Side-chain preferences of a minibinder against a bacterial DUF2971 protein

The target was a bacterial DUF2971 domain-containing protein, possibly represented here by a single domain.

Target sequence: MLVSREFKPKRDELIYHYCSAETFHAICTYKAIRFSDLFSMNDFLEIHWGYSIWEKAANEIIKDVGESFLDQIDKIISTTGIRTSTLASCFSLKPDVLSQWRSYTNDGHGYCIGFKAQDIIQLPVRPLKVLYNENKQIKETVAILRAIFETEDNDNNQEKYGKNFFHACAMLAVDLAAFKNPAFVEEMEIRLLHLLNFEQSNKFLRLKDIGGTSFGEEVEGEQVKFRMANSLPVPYIDINFTNKGKVNPIKEVYIGPKNDSRTTAISVFLETMDVGNVNVIKSKASYR

Its site was largely helical, comprising the stretches from K139 to N154 and from K163 to D175, the loop between them, the N-terminal residues M1 to K8, and K129 on a strand. Nonpolar residues such as I144, A147 and M171 lay among charged ones such as E140, E150 and D175. The binder had 83 residues in three helices and met the site mainly through the first.

Starting binder sequence: YDFLRRKDEFVFTYSFKAIYYLAAAYEKENEELIKLPREVNSALLELAKLDDEEEIKEKEKYIKKLFKKAEKLIEKEIEKEEQ

All structures and outcomes described here were computational predictions, and none came from an assay. Each variant was built on and compared with the parent, meaning the best design up to that point. Substitutions always refer to the binder.

The first variant combined L22Y and E75P. L22, in the first helix, had packed against target A147 and E150, while E75, in the third, had formed a salt bridge with target K8. The pair was computed to be strongly unfavorable, and no reliable binding pose emerged. Tyrosine may have crowded the interface, and proline could have both removed the salt bridge and distorted its helix, but their effects could not be separated.

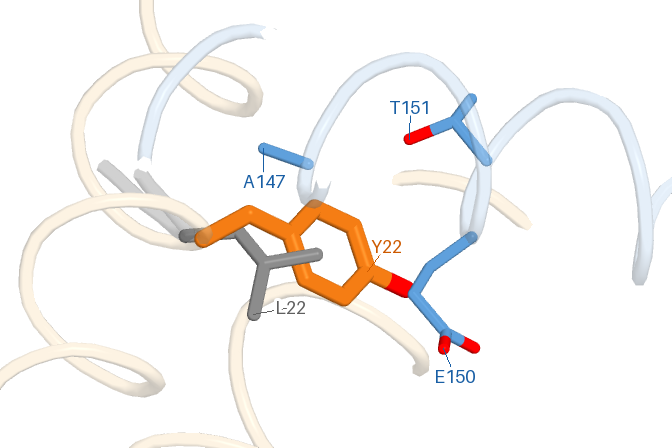
L22Y beside target A147, E150 and T151, with the old side chain in gray, the new one in orange and target residues in blue. Dashes in these pictures mark polar contacts in a single prediction; the text follows the consensus of the predictions, so the two can differ.

A23R and Y26F altered successive turns of the first helix. A23 had rested on target A143 and I144, and Y26 had lain across A143, R146 and A147 while hydrogen bonding to E150. This variant was a much poorer predicted binder, with no dependable placement on the target. A long, charged arginine plausibly did not fit the nonpolar spot occupied by alanine, although Y26 lost its hydroxyl at the same time.

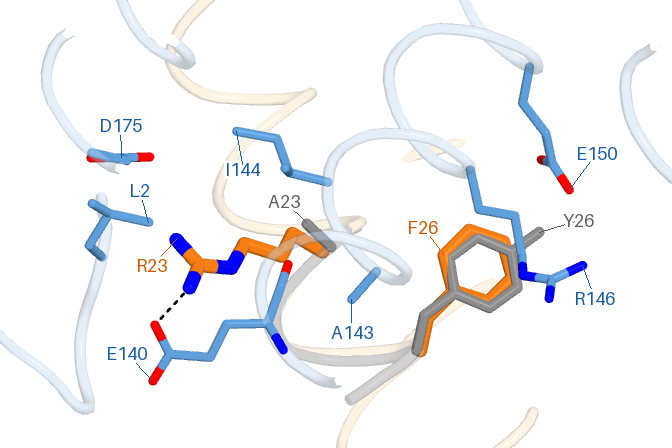
A23R and Y26F with target residues including A143, I144, R146 and E150.

E27A was paired with R38E. E27 had packed against target K139 and E140, close to the latter's like charge, with a backbone hydrogen bond to K139. R38, in the second helix, had made a salt bridge with target E150. The substitutions were expected to reduce affinity sharply, and the complex could not be modelled with confidence. Turning an attraction to E150 into a repulsion was a likely cause, though the packing of E27 may also have been missed.

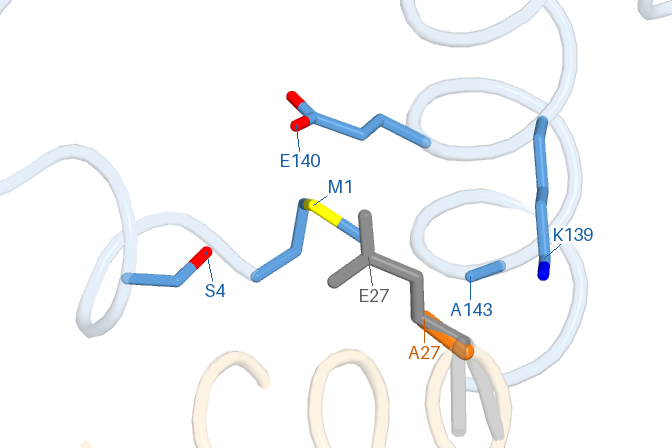
E27A near target S4, K139, E140 and A143.

F12Y added a hydroxyl to a first-helix ring that had packed against target K163, N164 and H167. It was predicted to be highly advantageous, and this variant became the parent. Y12 kept the packing and gained a hydrogen bond to H167, while binder I19 came into contact with target I148. Tyrosine probably suited this polar patch by offering both a flat surface and a hydrogen-bonding group.

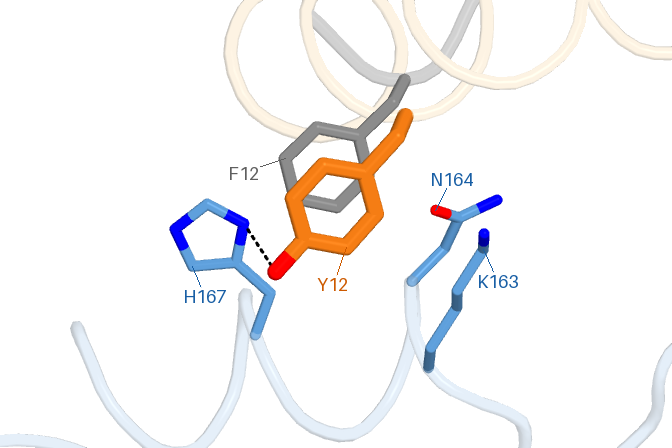
F12Y alongside target K163, N164 and H167.

I19A and Y20I reduced two side chains in the middle of the first helix. I19 had contacted target A147, I148 and T151, and Y20 had packed on L2, I144 and M171 and hydrogen bonded to the backbone of L172. The combination was computed to be unfavorable. A19 only grazed the target, and I20 lay against M1 and V3 instead. Both residues seemed too short to fill the nonpolar center of the site.

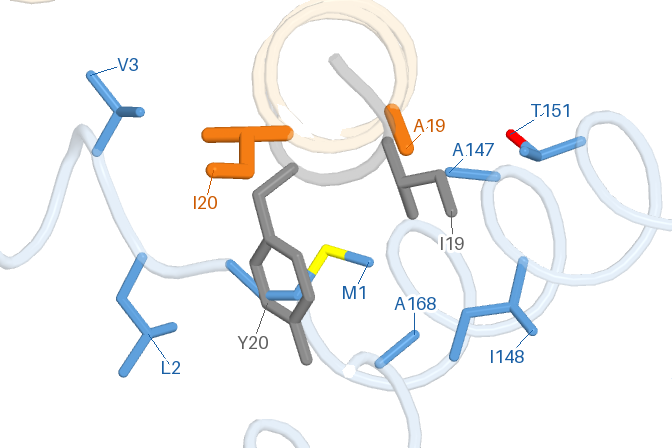
Y20I and I19A among target M1, L2, V3, A147, I148 and T151.

E29K reversed the charge of a loop residue that had formed a salt bridge with target K139. It was predicted to be tolerated but offered no gain, so the parent was retained. K29 made no lasting contact. Elsewhere, binder E79 gained a salt bridge with target K8 and Y12 lost its hydrogen bond to H167, among other shifts. The bridge to K139 thus appeared dispensable, or its loss was offset.

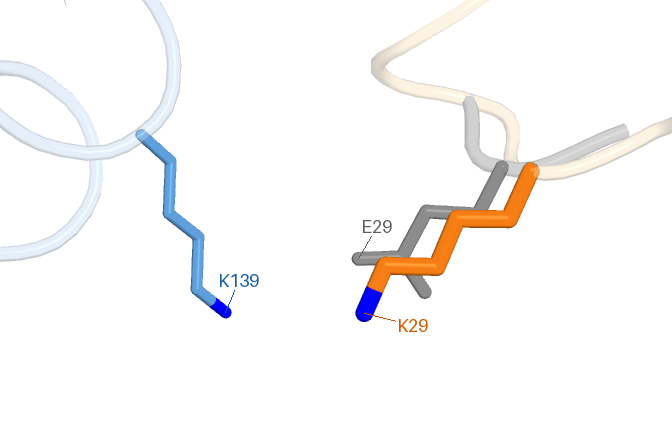
E29K and target K139.

I19Q and Y26P came next. I19 had packed on target A147, I148 and T151, and Y26 on A143, R146 and A147, with its hydrogen bond to E150. The result was a far poorer predicted binder that adopted a different pose. Q19 lay against A147 and E150, and P26 had no stable contact. A polar amide on a nonpolar surface, or a proline within the main binding helix, could each have displaced the binder.

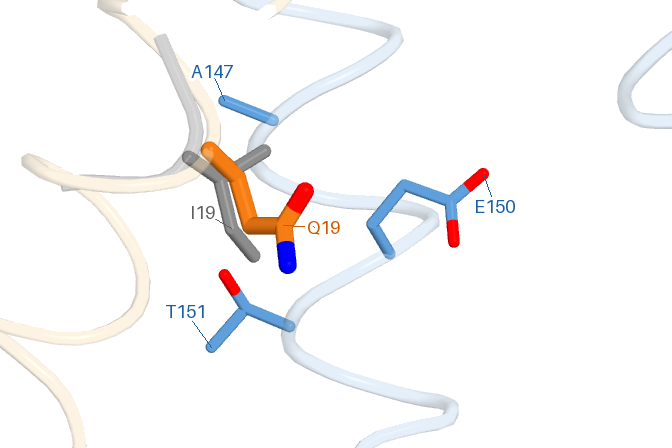
I19Q with target A147, E150 and T151, shown with the two binders superimposed.

Y20F was combined with R38E. Y20 had packed on target L2, I144 and M171 with its hydroxyl bonded to the L172 backbone, and R38 had paired with target E150. These substitutions were predicted to be severely damaging, leaving no credible pose. Both variants containing R38E had now behaved this way, which cast suspicion on the charge reversal, but the cost of removing the Y20 hydroxyl remained unresolved.

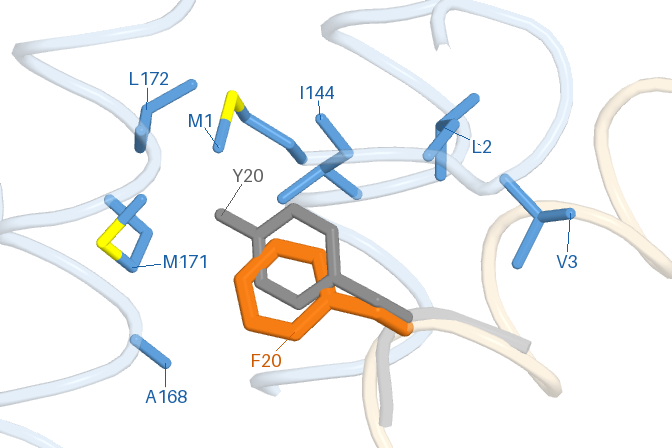
Y20F amid target L2, I144, M171 and L172.

S15R and Y26F both lay in the first helix. S15 had only brushed target N164, whereas Y26 had covered A143, R146 and A147 and hydrogen bonded to E150. Together they were expected to enhance affinity, and both were carried forward. R15 packed against target T151, D155 and N164 and formed a salt bridge with D155, while F26 kept the contacts with R146 and A147. The longer reach and positive charge of arginine offered a plausible explanation, though neither substitution was tested alone. The acceptance of F26 also pointed to A23R as the earlier liability.

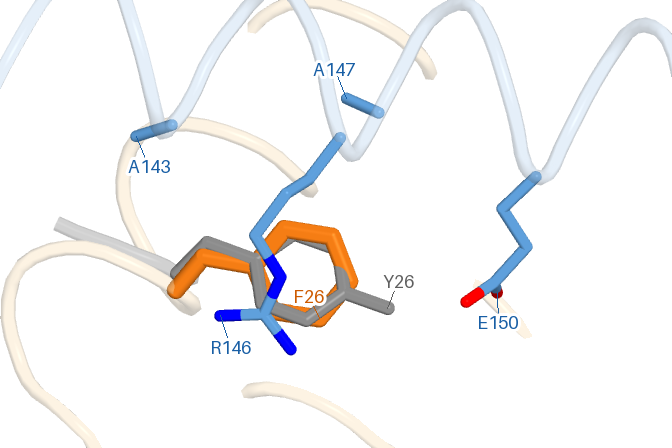
Y26F against target A143, R146, A147 and E150.

A18G removed a methyl group from a first-helix position that had no persistent contact with the target. The change was computed to be very unfavorable, and no trustworthy pose was found. Interface contacts did not explain this. Glycine may have destabilized the helix or loosened the binder's own packing.

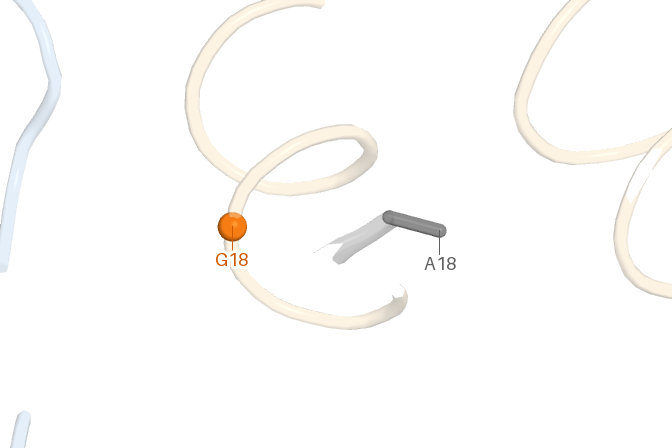
A18G, with the variant superimposed on the parent.

L45N placed an amide in the second helix, where leucine had only skimmed target N154 and D155. It was predicted to be tolerated, with essentially no change, and was not adopted. N45 touched the same residues just as lightly, and binder contacts elsewhere were gained at Y20 and lost at A23, A24 and E27. This peripheral position apparently had little need of a hydrophobic side chain.

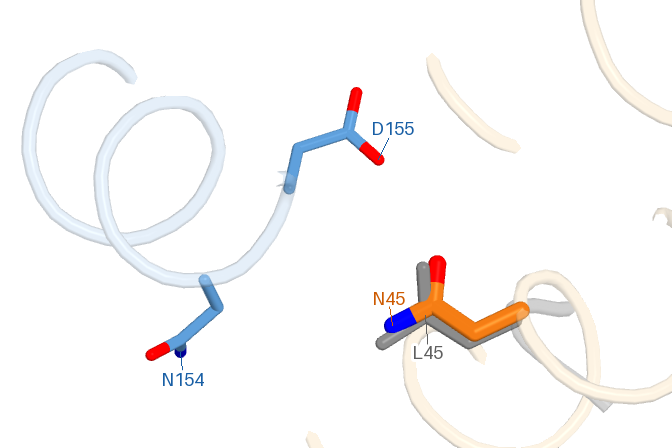
L45N next to target N154 and D155.

Y20H changed the ring that, in the current parent, packed on target M1, L2 and I144 and hydrogen bonded to D175. The substitution was expected to reduce affinity. H20 made only glancing contact with M1, L2, V3 and M171. The smaller, more polar ring probably could neither fill the space nor reach D175.

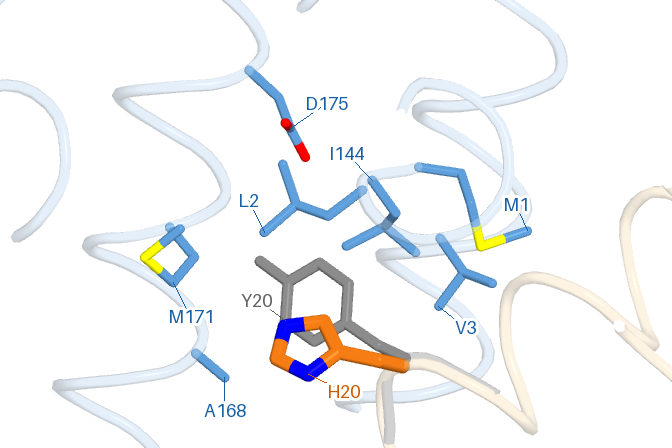
Y20H surrounded by target M1, L2, V3, I144, M171 and D175.

E27D shortened a side chain that had hydrogen bonded to target S4 and packed against E140 despite their like charges. Conservative as it was chemically, it gave a much poorer predicted binder. D27 made only a backbone hydrogen bond to K139. Binder Y20 also lost its bond to target D175, and A23 and A24 lost their packing on A143 and V3, although some contacts formed elsewhere. The length of glutamate, or its greater helix propensity, may have helped to seat this end of the helix.

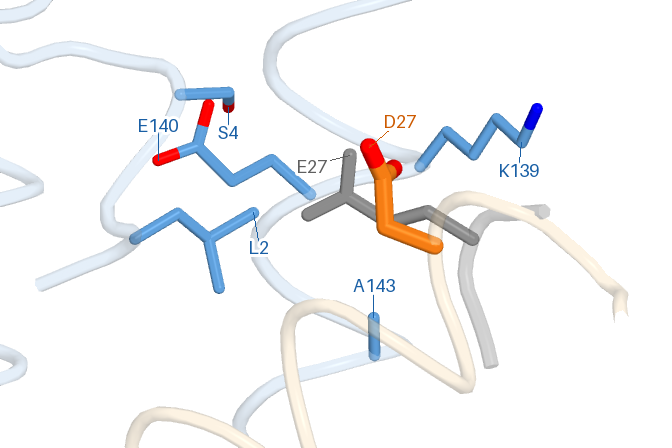
E27D with target S4, K139, E140 and A143.

Y20M was introduced with E29G. Y20 had contacted target M1, L2, I144 and D175, while E29 had no regular partner in this parent. The variant was computed to be unfavorable. M20 packed only on M1, and G29 stayed free of the target. Loss of the tyrosine's ring and hydroxyl was the likelier cause, although glycine might also have loosened the loop.

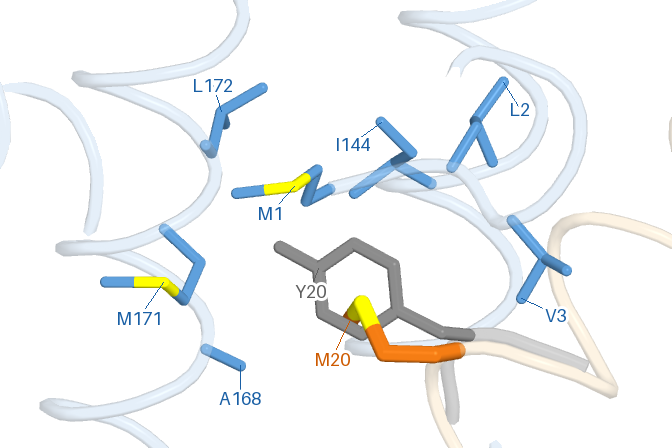
Y20M near target M1, L2, I144 and M171.

F16L was combined with L45N. F16, in the first helix, had packed on target H167, A168 and M171, and L45 had lightly touched N154 and D155. The pair was predicted to be advantageous and was carried forward. L16 kept the same partners, and N45 now hydrogen bonded to the N154 backbone and, through its own backbone, to N157. Binder Y20 gained contacts with target M171 and L172, while Y12 lost its bond to H167. Since L45N alone had been neutral, the gain probably required F16L, whose smaller side chain may have let the binder settle more closely.

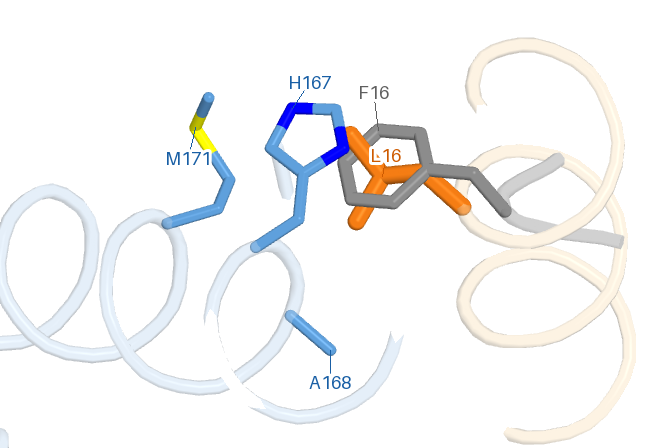
F16L against target H167, A168 and M171.

L22R put a charge where leucine had packed on target A147. It was predicted to be heavily damaging and was discarded. R22 did form a salt bridge with target E150, but the binder took up a different pose. The new ion pair evidently did not compensate for disturbing a close nonpolar fit.

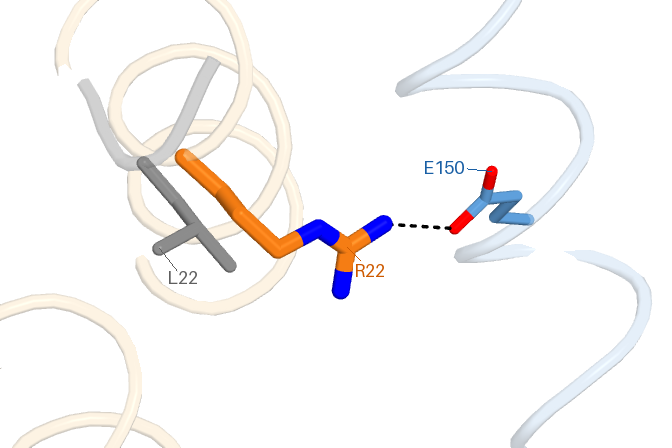
L22R and target E150, shown with the two binders superimposed.

The best design overall therefore carried F12Y, S15R, F16L, Y26F and L45N. It was a far better predicted binder than the starting design, and its interface was modelled with confidence.

Final binder sequence: YDFLRRKDEFVYTYRLKAIYYLAAAFEKENEELIKLPREVNSALNELAKLDDEEEIKEKEKYIKKLFKKAEKLIEKEIEKEEQ

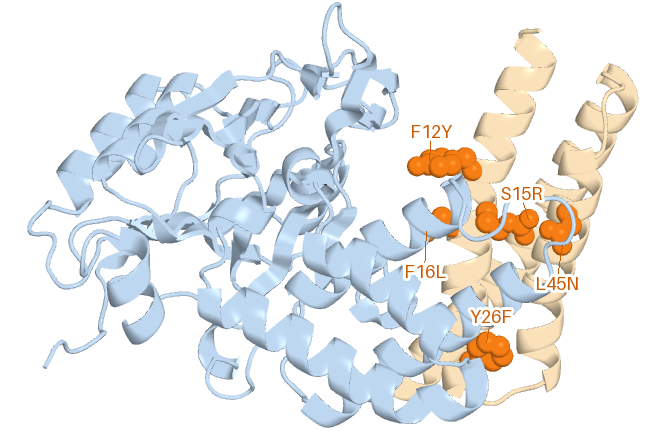
The final complex, with the target in pale blue, the binder in pale orange and side chains that differ from the start as orange spheres.

Against this target, the predictions favored a well-formed helix with a closely fitted nonpolar face. Binder L16 met target H167, A168 and M171, I19 covered A147, I148 and T151, L22 and F26 lay on A147, and the small A23 fitted against A143 and I144. Position 20 favored tyrosine, which packed on target M1, L2, I144 and M171 while hydrogen bonding to D175 and the L172 backbone. Around this center, the preferred binder residues were tyrosine at 12 beside target H167, although its hydrogen bond did not persist, arginine at 15 and 38 opposite target D155 and E150, and glutamate rather than aspartate at 27. Positions 29 and 45 were more permissive. The predictions disfavored smaller or more polar residues at 19 and 20, bulky or charged ones at 22 and 23, an acid at 38, and glycine or proline within helices, with the caveat that several of these were seen only in paired substitutions.